Student: One residue catches my eye at this binding site: a tryptophan in a loop. The target is a bacterial DUF4336 domain-containing protein, and the binder is a 77-residue minibinder.
Target sequence: MCFRGSSVMEEVVFLHRPSRTLILADLIENFDPGKVHWRLRWLLRLAGVVAPHGQAPLDYRFTFRGGKDQARASFQRMLQWQPERIVLAHGNWIDHDGTQALKRAFRWLG
Starting binder sequence: QRVRVRLSRRFREAARDLRRNPSDPEEYQRRLLELAAEEPGAVSVDEDAGMSESQVIIAAAAVVADGGDEGEVEFVQ

The two are predicted to dock like this:
Amino acid sequence: MCFRGSSVMEEVVFLHRPSRTLILADLIENFDPGKVHWRLRWLLRLAGVVAPHGQAPLDYRFTFRGGKDQARASFQRMLQWQPERIVLAHGNWIDHDGTQALKRAFRWLG
Amino acid sequence: QRVRVRLSRRFREAARDLRRNPSDPEEYQRRLLELAAEEPGAVSVDEDAGMSESQVIIAAAAVVADGGDEGEVEFVQ
């Protein structure tokens, strides 16, 4: 499915049904603060992408400003998949309780 | 719509070996992309499904390393 609502890009998301693994690229970034220099750690905290409470980075979230209804609809469709695991392009993957983690990561949609 | 990805046995074994040593996820992804580049045909997609090449490689490898010994992985979107 395509995650809608951004003015600059649309990310296609995927599910591996047997393992209930959700495949994302940039919709969640979840960097380990213990693995980065303190200056970068500060920037990652400002962007809101520090584990365990990672989410879409601040600049990306801003691009949804005019399309939050579409983003909420896309989010609800992902929730219906009931993922157990979430594979990410950036930072720590989510190895269990993926549906609950998904709810936390999209908290910025209100 | 469904996306089928085939993985060579050599690539699957390497991906599992990399996953056993829980390294930085970004280093793991970089190593996977390097492995795929070194072996032509290590990862192939049956249909044009809108996944980027790197996304296909990472997603398929992660599923195989953690769950299966299958040479083909199927994703839905």
What surrounds that tryptophan?

Tutor: It is W93 of the target. In the starting model, the binder's Y28, I58 and A62 rest against it. Nearby, binder R19 forms a salt bridge with target D95, and P25 touches target N92. Across the site, binder F75 covers target F14, L15, H16 and I23. None of these binders has been made or tested: the structures are computed, and so is every verdict on binding.

Student: Start with helix 2 and strand 3. Would E26D+Q29E+E74R hurt how this binder sticks to the target?

Tutor: Yes, it's predicted to hurt, so the parent sequence stays as it was. In the parent, the side chains of E26 and Q29 hydrogen-bond to the target backbone at G91 and L88, while E74 only comes near L15 and H16. The variant has no reliable modelled placement, so its new contacts can't be read. Perhaps aspartate, being shorter than glutamate, reaches G91 less well, but the three changes aren't separated.

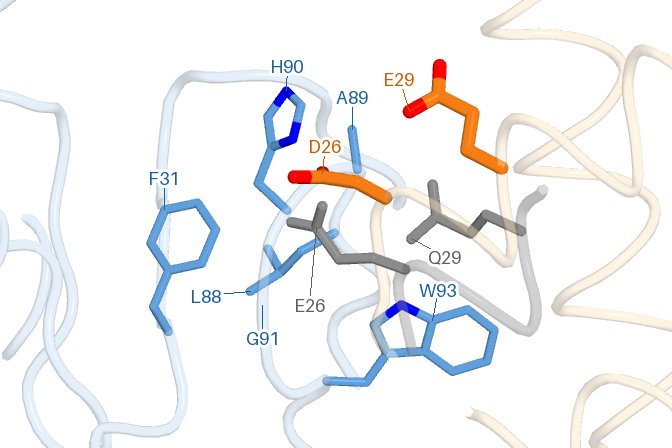
E26D and Q29E near target L88, G91 and W93, with the old side chains gray, the new ones orange and the target's residues blue. In every panel, a dashed line is a polar contact in that particular model; some don't hold up in repeat predictions, and the text doesn't count them.

Student: Could I trouble you to assess whether Q29R+V76E turns this binder into a better or a worse binder?

Tutor: A better binder, by prediction, and it becomes the parent sequence. On helix 2, R29 hydrogen-bonds to the backbone of target L88, A89 and G91 and lies against A89 and H90. On strand 3, residue 76 keeps its backbone pairing with L15, but V76's contact with L15 and R17 gives way to a salt bridge from E76 to R17. Opposite charges probably suit that spot, though the two changes can't be credited separately.

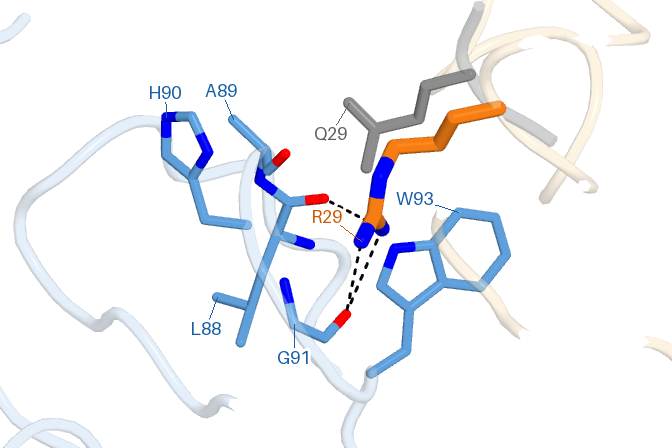
Q29R beside target L88, A89, H90, G91 and W93.

Student: Rate R19Q+M51F+V63P as a modification to the binder's binding.

Tutor: Harmful, most likely, and by a wide margin; the parent stays. In the parent, R19 on helix 1 bridges to target D95, M51 in a loop touches F14, and V63 on helix 3 sits against H16. The variant can't be placed with confidence. Proline tends to disrupt a helix, which may contribute at position 63, but nothing here isolates it.

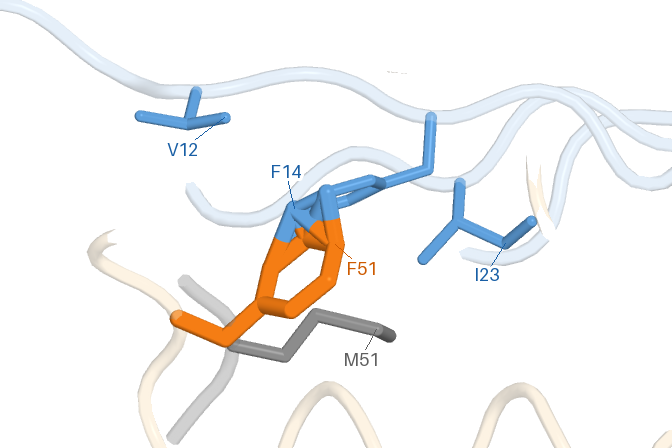
M51F near target V12, F14 and I23.

Student: Now a single change on strand 3. Would E74N hurt how this binder sticks to the target?

Tutor: No, likely no real effect, and the parent is kept. Both E74 and N74 only skirt target L15 and H16. F75 loses its touch on L15, yet the prediction hardly moves. Presumably a side chain with so little contact has little to lose.

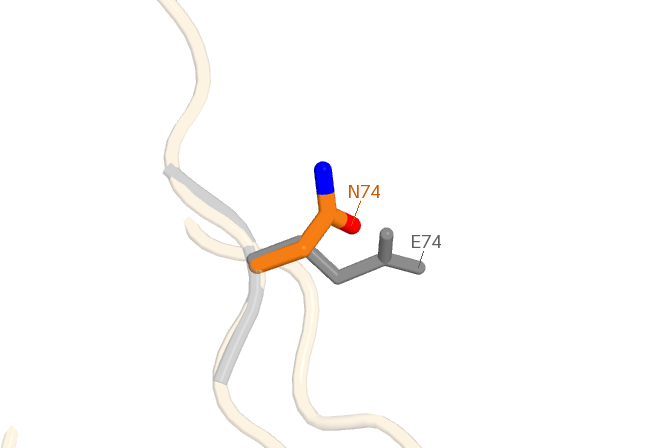
E74N on the binder, with no target residue close enough to be drawn.

Student: Could I trouble you to assess whether D66K, on helix 3, turns this binder into a better or a worse binder?

Tutor: A worse binder, according to the prediction, so it isn't carried forward. D66 forms a salt bridge with target R85. Lysine puts a positive charge where that negative one was, so repulsion from R85 is a likely reason. No dependable placement exists for K66, but this change was made alone, so the loss belongs to it.

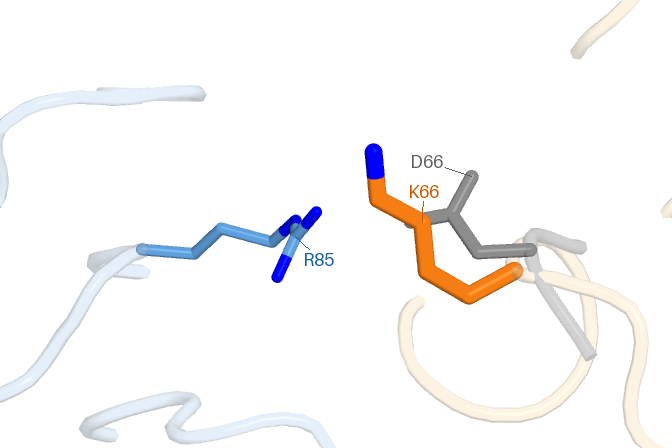
D66K facing target R85.

Student: Rate A62G+V63S+F75D as a modification to the binder's binding.

Tutor: Harmful, most likely, and severely; the parent stands. A62 rests against target W93, V63 against H16, and F75 against F14, L15, H16 and I23. All three changes trim or replace nonpolar side chains, and the variant's pose is unreliable. A charged aspartate is probably a poor fit for F75's largely nonpolar surroundings, but the shares of blame remain unknown.

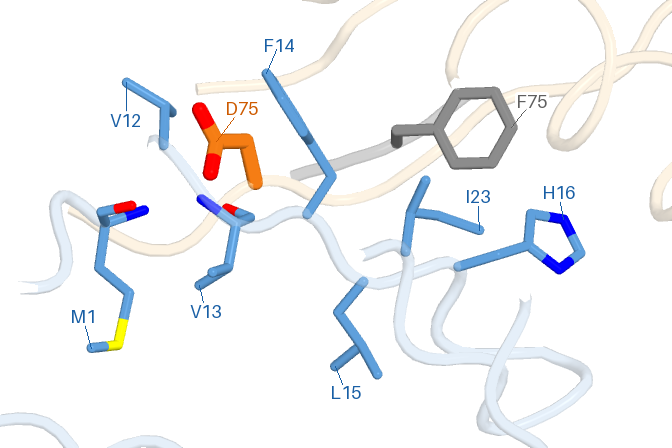
F75D laid onto the earlier design's pose, near target F14, L15, H16 and I23.

Student: Would D66L+F75V+E76D hurt how this binder sticks to the target?

Tutor: Yes, it's predicted to hurt, and the parent is unchanged. D66 and E76 hold salt bridges to target R85 and R17, with F75 covering the nonpolar patch between strands. Leucine has no charge to offer R85, which may be part of the cost. The model can't settle the variant's position, and the changes came as a group.

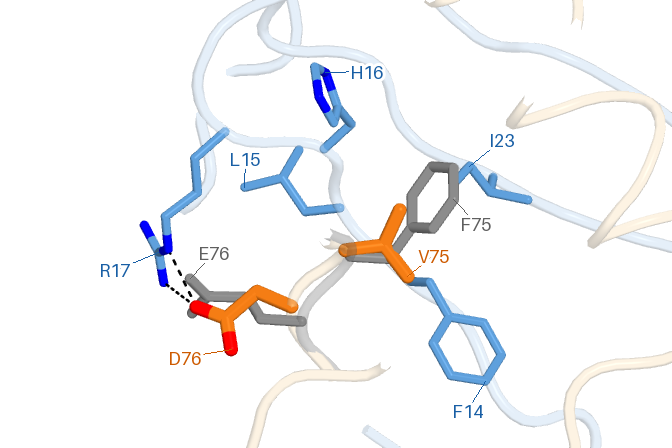
F75V and E76D near target F14, L15, H16, R17 and I23.

Student: Could I trouble you to assess whether E26R+A59G+F75Y turns this binder into a better or a worse binder?

Tutor: A far worse binder, the prediction says, so the parent remains. E26 hydrogen-bonds to the backbone of target G91, A59 on helix 3 touches I23, and F75 spans F14 through H16 plus I23. Tyrosine keeps the ring but adds a polar hydroxyl, which may sit badly there. Without a trustworthy pose or a separate test, that stays a guess.

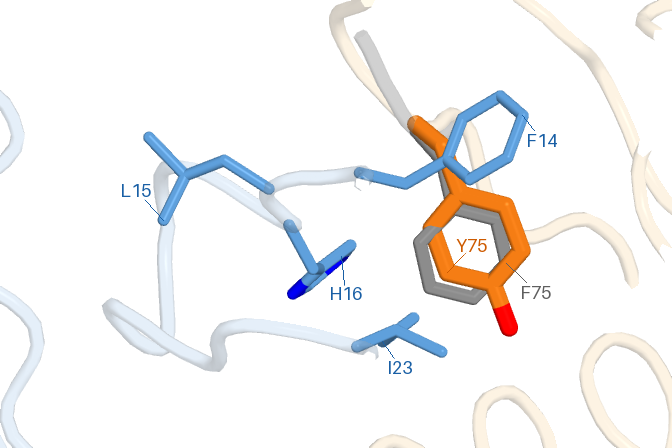
F75Y near target F14, L15, H16 and I23.

Student: Rate M51E+V73F+Q77E as a modification to the binder's binding.

Tutor: Harmful, most likely, so the parent sequence holds. E51 loses M51's contact with target F14; a charged side chain is probably a weak partner for that ring. F73 still meets H16, and E77 still meets V12 and F14 while its backbone pairs with M1. S52 and V56 also reach F14, and Q55 hydrogen-bonds to the backbone of L24. Those gains don't explain a worse result, and the changes aren't separated.

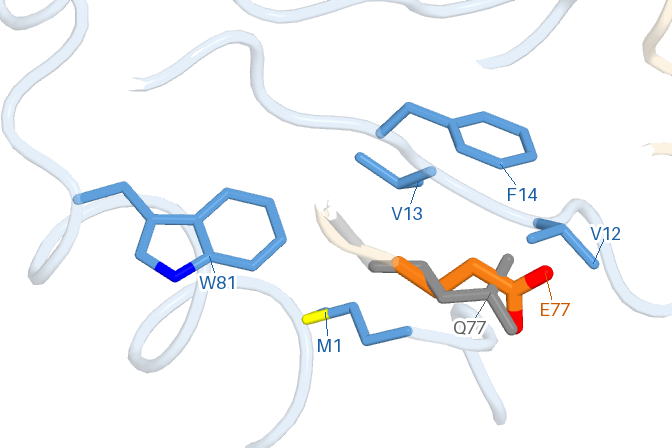
Q77E near target M1, V12, V13, F14 and W81.

Student: Would D24N+A59V+E74P hurt how this binder sticks to the target?

Tutor: Yes, it's predicted to hurt badly; the parent stays. D24, in a loop, forms a salt bridge with target K35, A59 touches I23, and E74 barely meets anything. Proline generally fits poorly within a strand, so E74P is a plausible contributor. The pose is uncertain, though, and the group doesn't single it out.

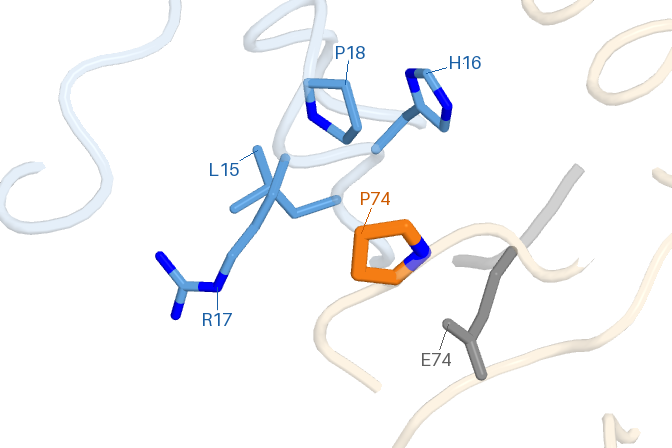
E74P laid onto the earlier design's pose, near target L15, H16, R17 and P18.

Student: Could I trouble you to assess whether E26A+R29E+D66E turns this binder into a better or a worse binder?

Tutor: A much worse binder, by prediction, and nothing is carried forward. E26 and R29 both hydrogen-bond through their side chains to the target backbone around G91, and D66 bridges to R85. Alanine can't make E26's side-chain hydrogen bond, a likely part of the loss. The other two changes may matter as much, and no settled pose shows what replaces the old contacts.

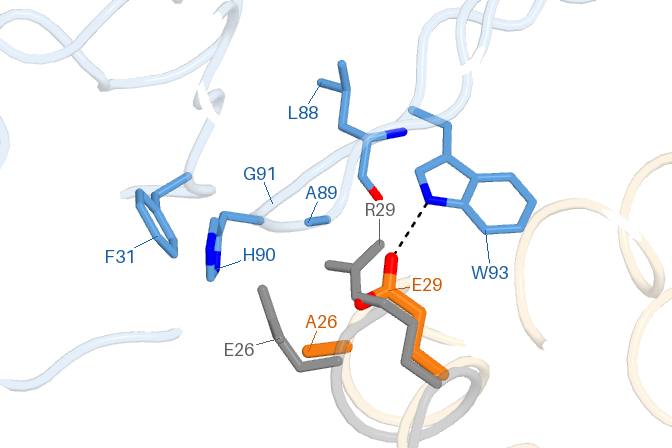
E26A and R29E near target L88, A89, H90, G91 and W93.

Student: Rate D24N, on its own this time, as a modification to the binder's binding.

Tutor: Neutral, most likely; the parent is kept. Asparagine lacks aspartate's charge, and N24 holds no lasting contact with target K35. Yet the predicted binding stays about the same, so that salt bridge seems to count for little. It also suggests that D24N wasn't the main problem in its earlier group.

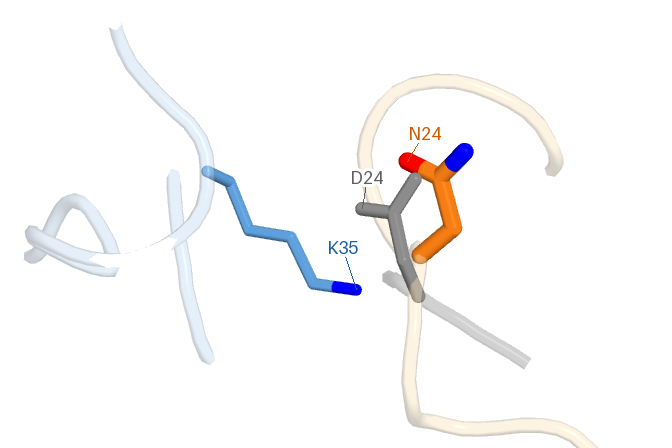
D24N near target K35.

Student: Back to the tryptophan. Would P25Y+Y28Q+G68P hurt how this binder sticks to the target?

Tutor: No, it should help, actually, and by a large margin; it becomes the parent sequence. On helix 2, Y25 meets target N92, W93 and D95 and hydrogen-bonds to D95, where P25 touched only N92. Q28 gives up Y28's contact with W93, and loop residue 68 touches nothing either way. V63 gains T21 while F75 loses L15. Tyrosine's ring and hydroxyl plausibly suit this mixed patch, but the step alone doesn't isolate them.

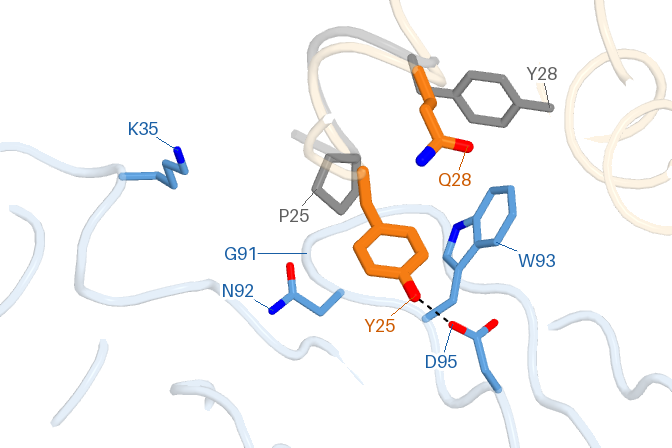
P25Y and Y28Q near target K35, G91, N92, W93 and D95.

Student: From that new parent, could I trouble you to assess whether E76P turns this binder into a better or a worse binder?

Tutor: A far worse binder, the prediction says, so E76 stays. It pairs with target L15 through the backbone and with R17 through a salt bridge. Proline has no acidic group to answer R17, a likely reason for the loss. The variant's own contacts are too uncertain to read, but the change is isolated.

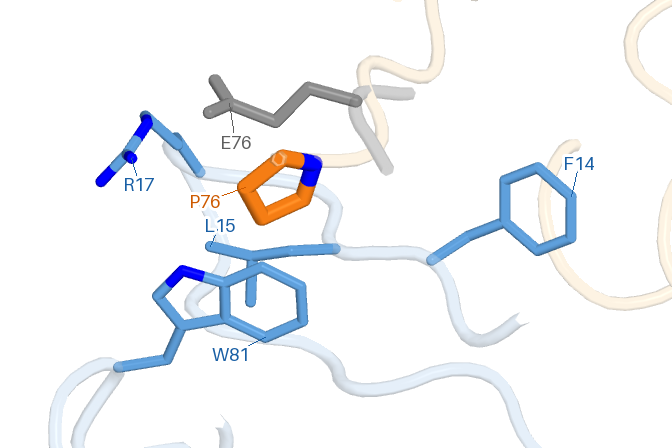
E76P laid onto the earlier design's pose, near target F14, L15, R17 and W81.

Student: Rate Y25P+P68G, which restores two starting residues but leaves Q28, as a modification to the binder's binding.

Tutor: Harmful, most likely, and heavily; the parent keeps Y25 and P68. P25 touches only target N92, losing W93 and D95, while V73 picks up H16. Position 68 has no steady contact in either form. Proline lacks the ring and hydroxyl of tyrosine, which probably matters. Q28 by itself evidently doesn't carry the earlier predicted gain.

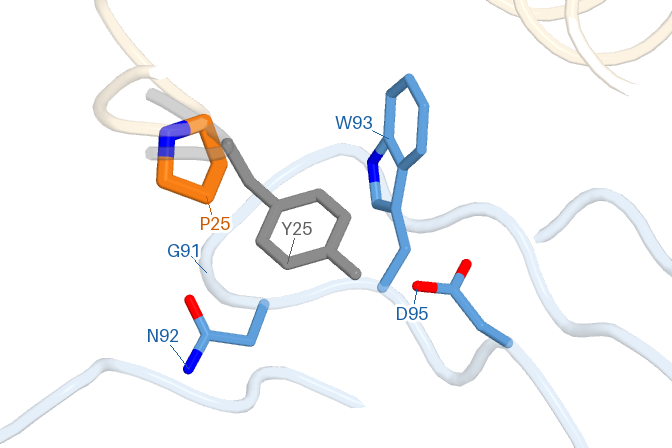
Y25P near target G91, N92, W93 and D95.

Student: Would M51V hurt how this binder sticks to the target?

Tutor: Yes, it's predicted to hurt badly, so M51 remains in the parent. Valine is shorter, and its contact moves from target F14 to V12. Q55 gains a hydrogen bond to the backbone of L24 and a contact with A89, and D66 lies closer against R85, but these don't make up the loss. Methionine's extra length probably helps it meet F14.

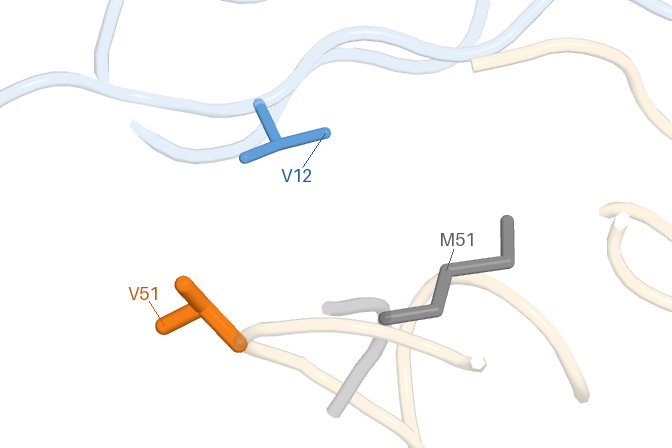
M51V near target V12, with the old binder laid onto the new pose.

Student: Could I trouble you to assess whether Y25S turns this binder into a better or a worse binder?

Tutor: A far worse binder, by prediction; the parent keeps its tyrosine. S25 only grazes target G91, N92 and W93, and the hydrogen bond to D95 is gone. Serine has a hydroxyl but is small and has no ring, so a hydroxyl alone seems insufficient. Changed singly, position 25 clearly matters to the prediction.

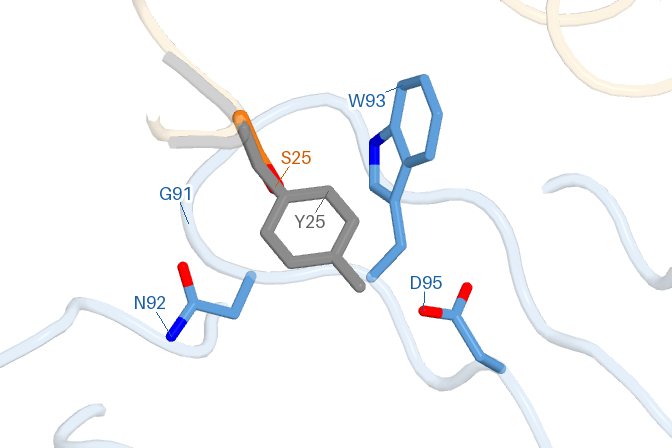
Y25S near target G91, N92, W93 and D95.

Student: Rate R19Y+D24T+M51Y as a modification to the binder's binding.

Tutor: Harmful, most likely, by a wide margin, and the parent is unchanged. R19 bridges to target D95 and rests on W93, D24 bridges to K35, and M51 meets F14. Tyrosine lacks arginine's positive charge, so losing the pairing with D95 may contribute. No firm pose is available, and the three changes share the result.

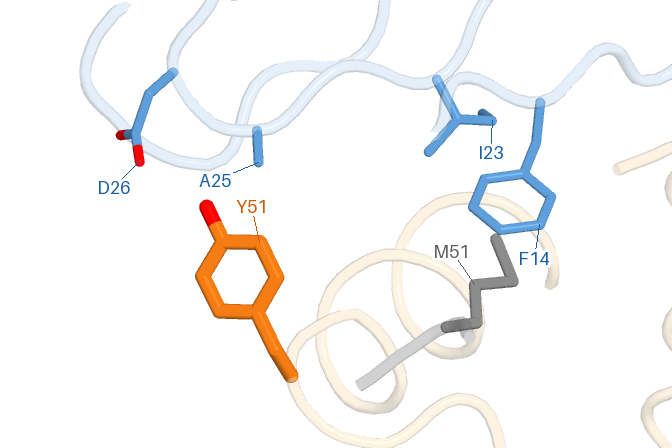
M51Y laid onto the earlier design's pose, near target F14, I23, A25 and D26.

Student: Would V56A, on helix 3, hurt how this binder sticks to the target?

Tutor: No, it should help, actually, and it joins the parent sequence. Neither V56 nor A56 steadily touches the target, so direct contact doesn't explain the gain. Elsewhere, the backbone of S23 hydrogen-bonds to target K35, Q55 reaches F14, and D66 lies against R85. R19 loses W93, and V63 loses T21. Whether those shifts cause the improvement is unclear.

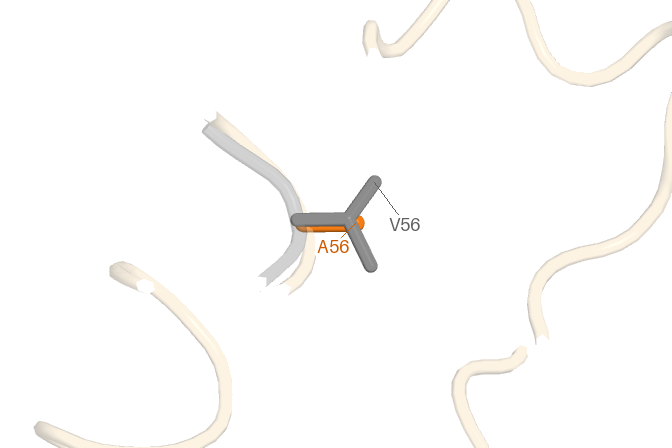
V56A on the binder, with no target residue close enough to be drawn.

Student: Which design is the overall best, then?

Tutor: The one after V56A. It combines Q29R+V76E+P25Y+Y28Q+G68P+V56A and is predicted to bind far better than the start.
Final binder sequence: QRVRVRLSRRFREAARDLRRNPSDYEEQRRRLLELAAEEPGAVSVDEDAGMSESQAIIAAAAVVADGPDEGEVEFEQ

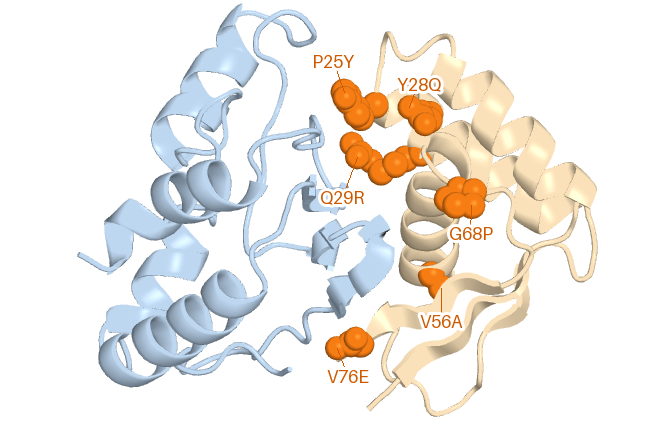
The whole final complex, with the target pale blue, the binder pale orange and the side chains that differ from the start as orange spheres.

Student: So what does this target want from a binder?

Tutor: The predictions favor a large aromatic residue with a hydroxyl at binder position 25, facing target N92, W93 and D95; proline and serine both fare far worse there. They favor methionine at 51, against F14. Valine alone is costly, and phenylalanine, tyrosine and glutamate appear only in losing groups.

Charge should complement the target's. Keep an acid at 66 for R85, since lysine alone hurts, and glutamate at 76 for R17, avoiding proline. Arginine at 29 looks favorable beside A89 and H90, though it arrived with V76E. Arginine at 19 suits D95, but its replacements were only tried in groups.

Keep phenylalanine at 75 over the patch from F14 to H16 and I23. Aspartate, valine and tyrosine all came in losing groups, so that advice is less certain. The same caution covers E26 near G91, A59 near I23, A62 near W93 and V63 near H16.

Asparagine is tolerated at 24 and 74, so those contacts seem to matter less. And V56A is a reminder that a residue that doesn't touch the target can still shift the prediction, for reasons the contacts don't settle.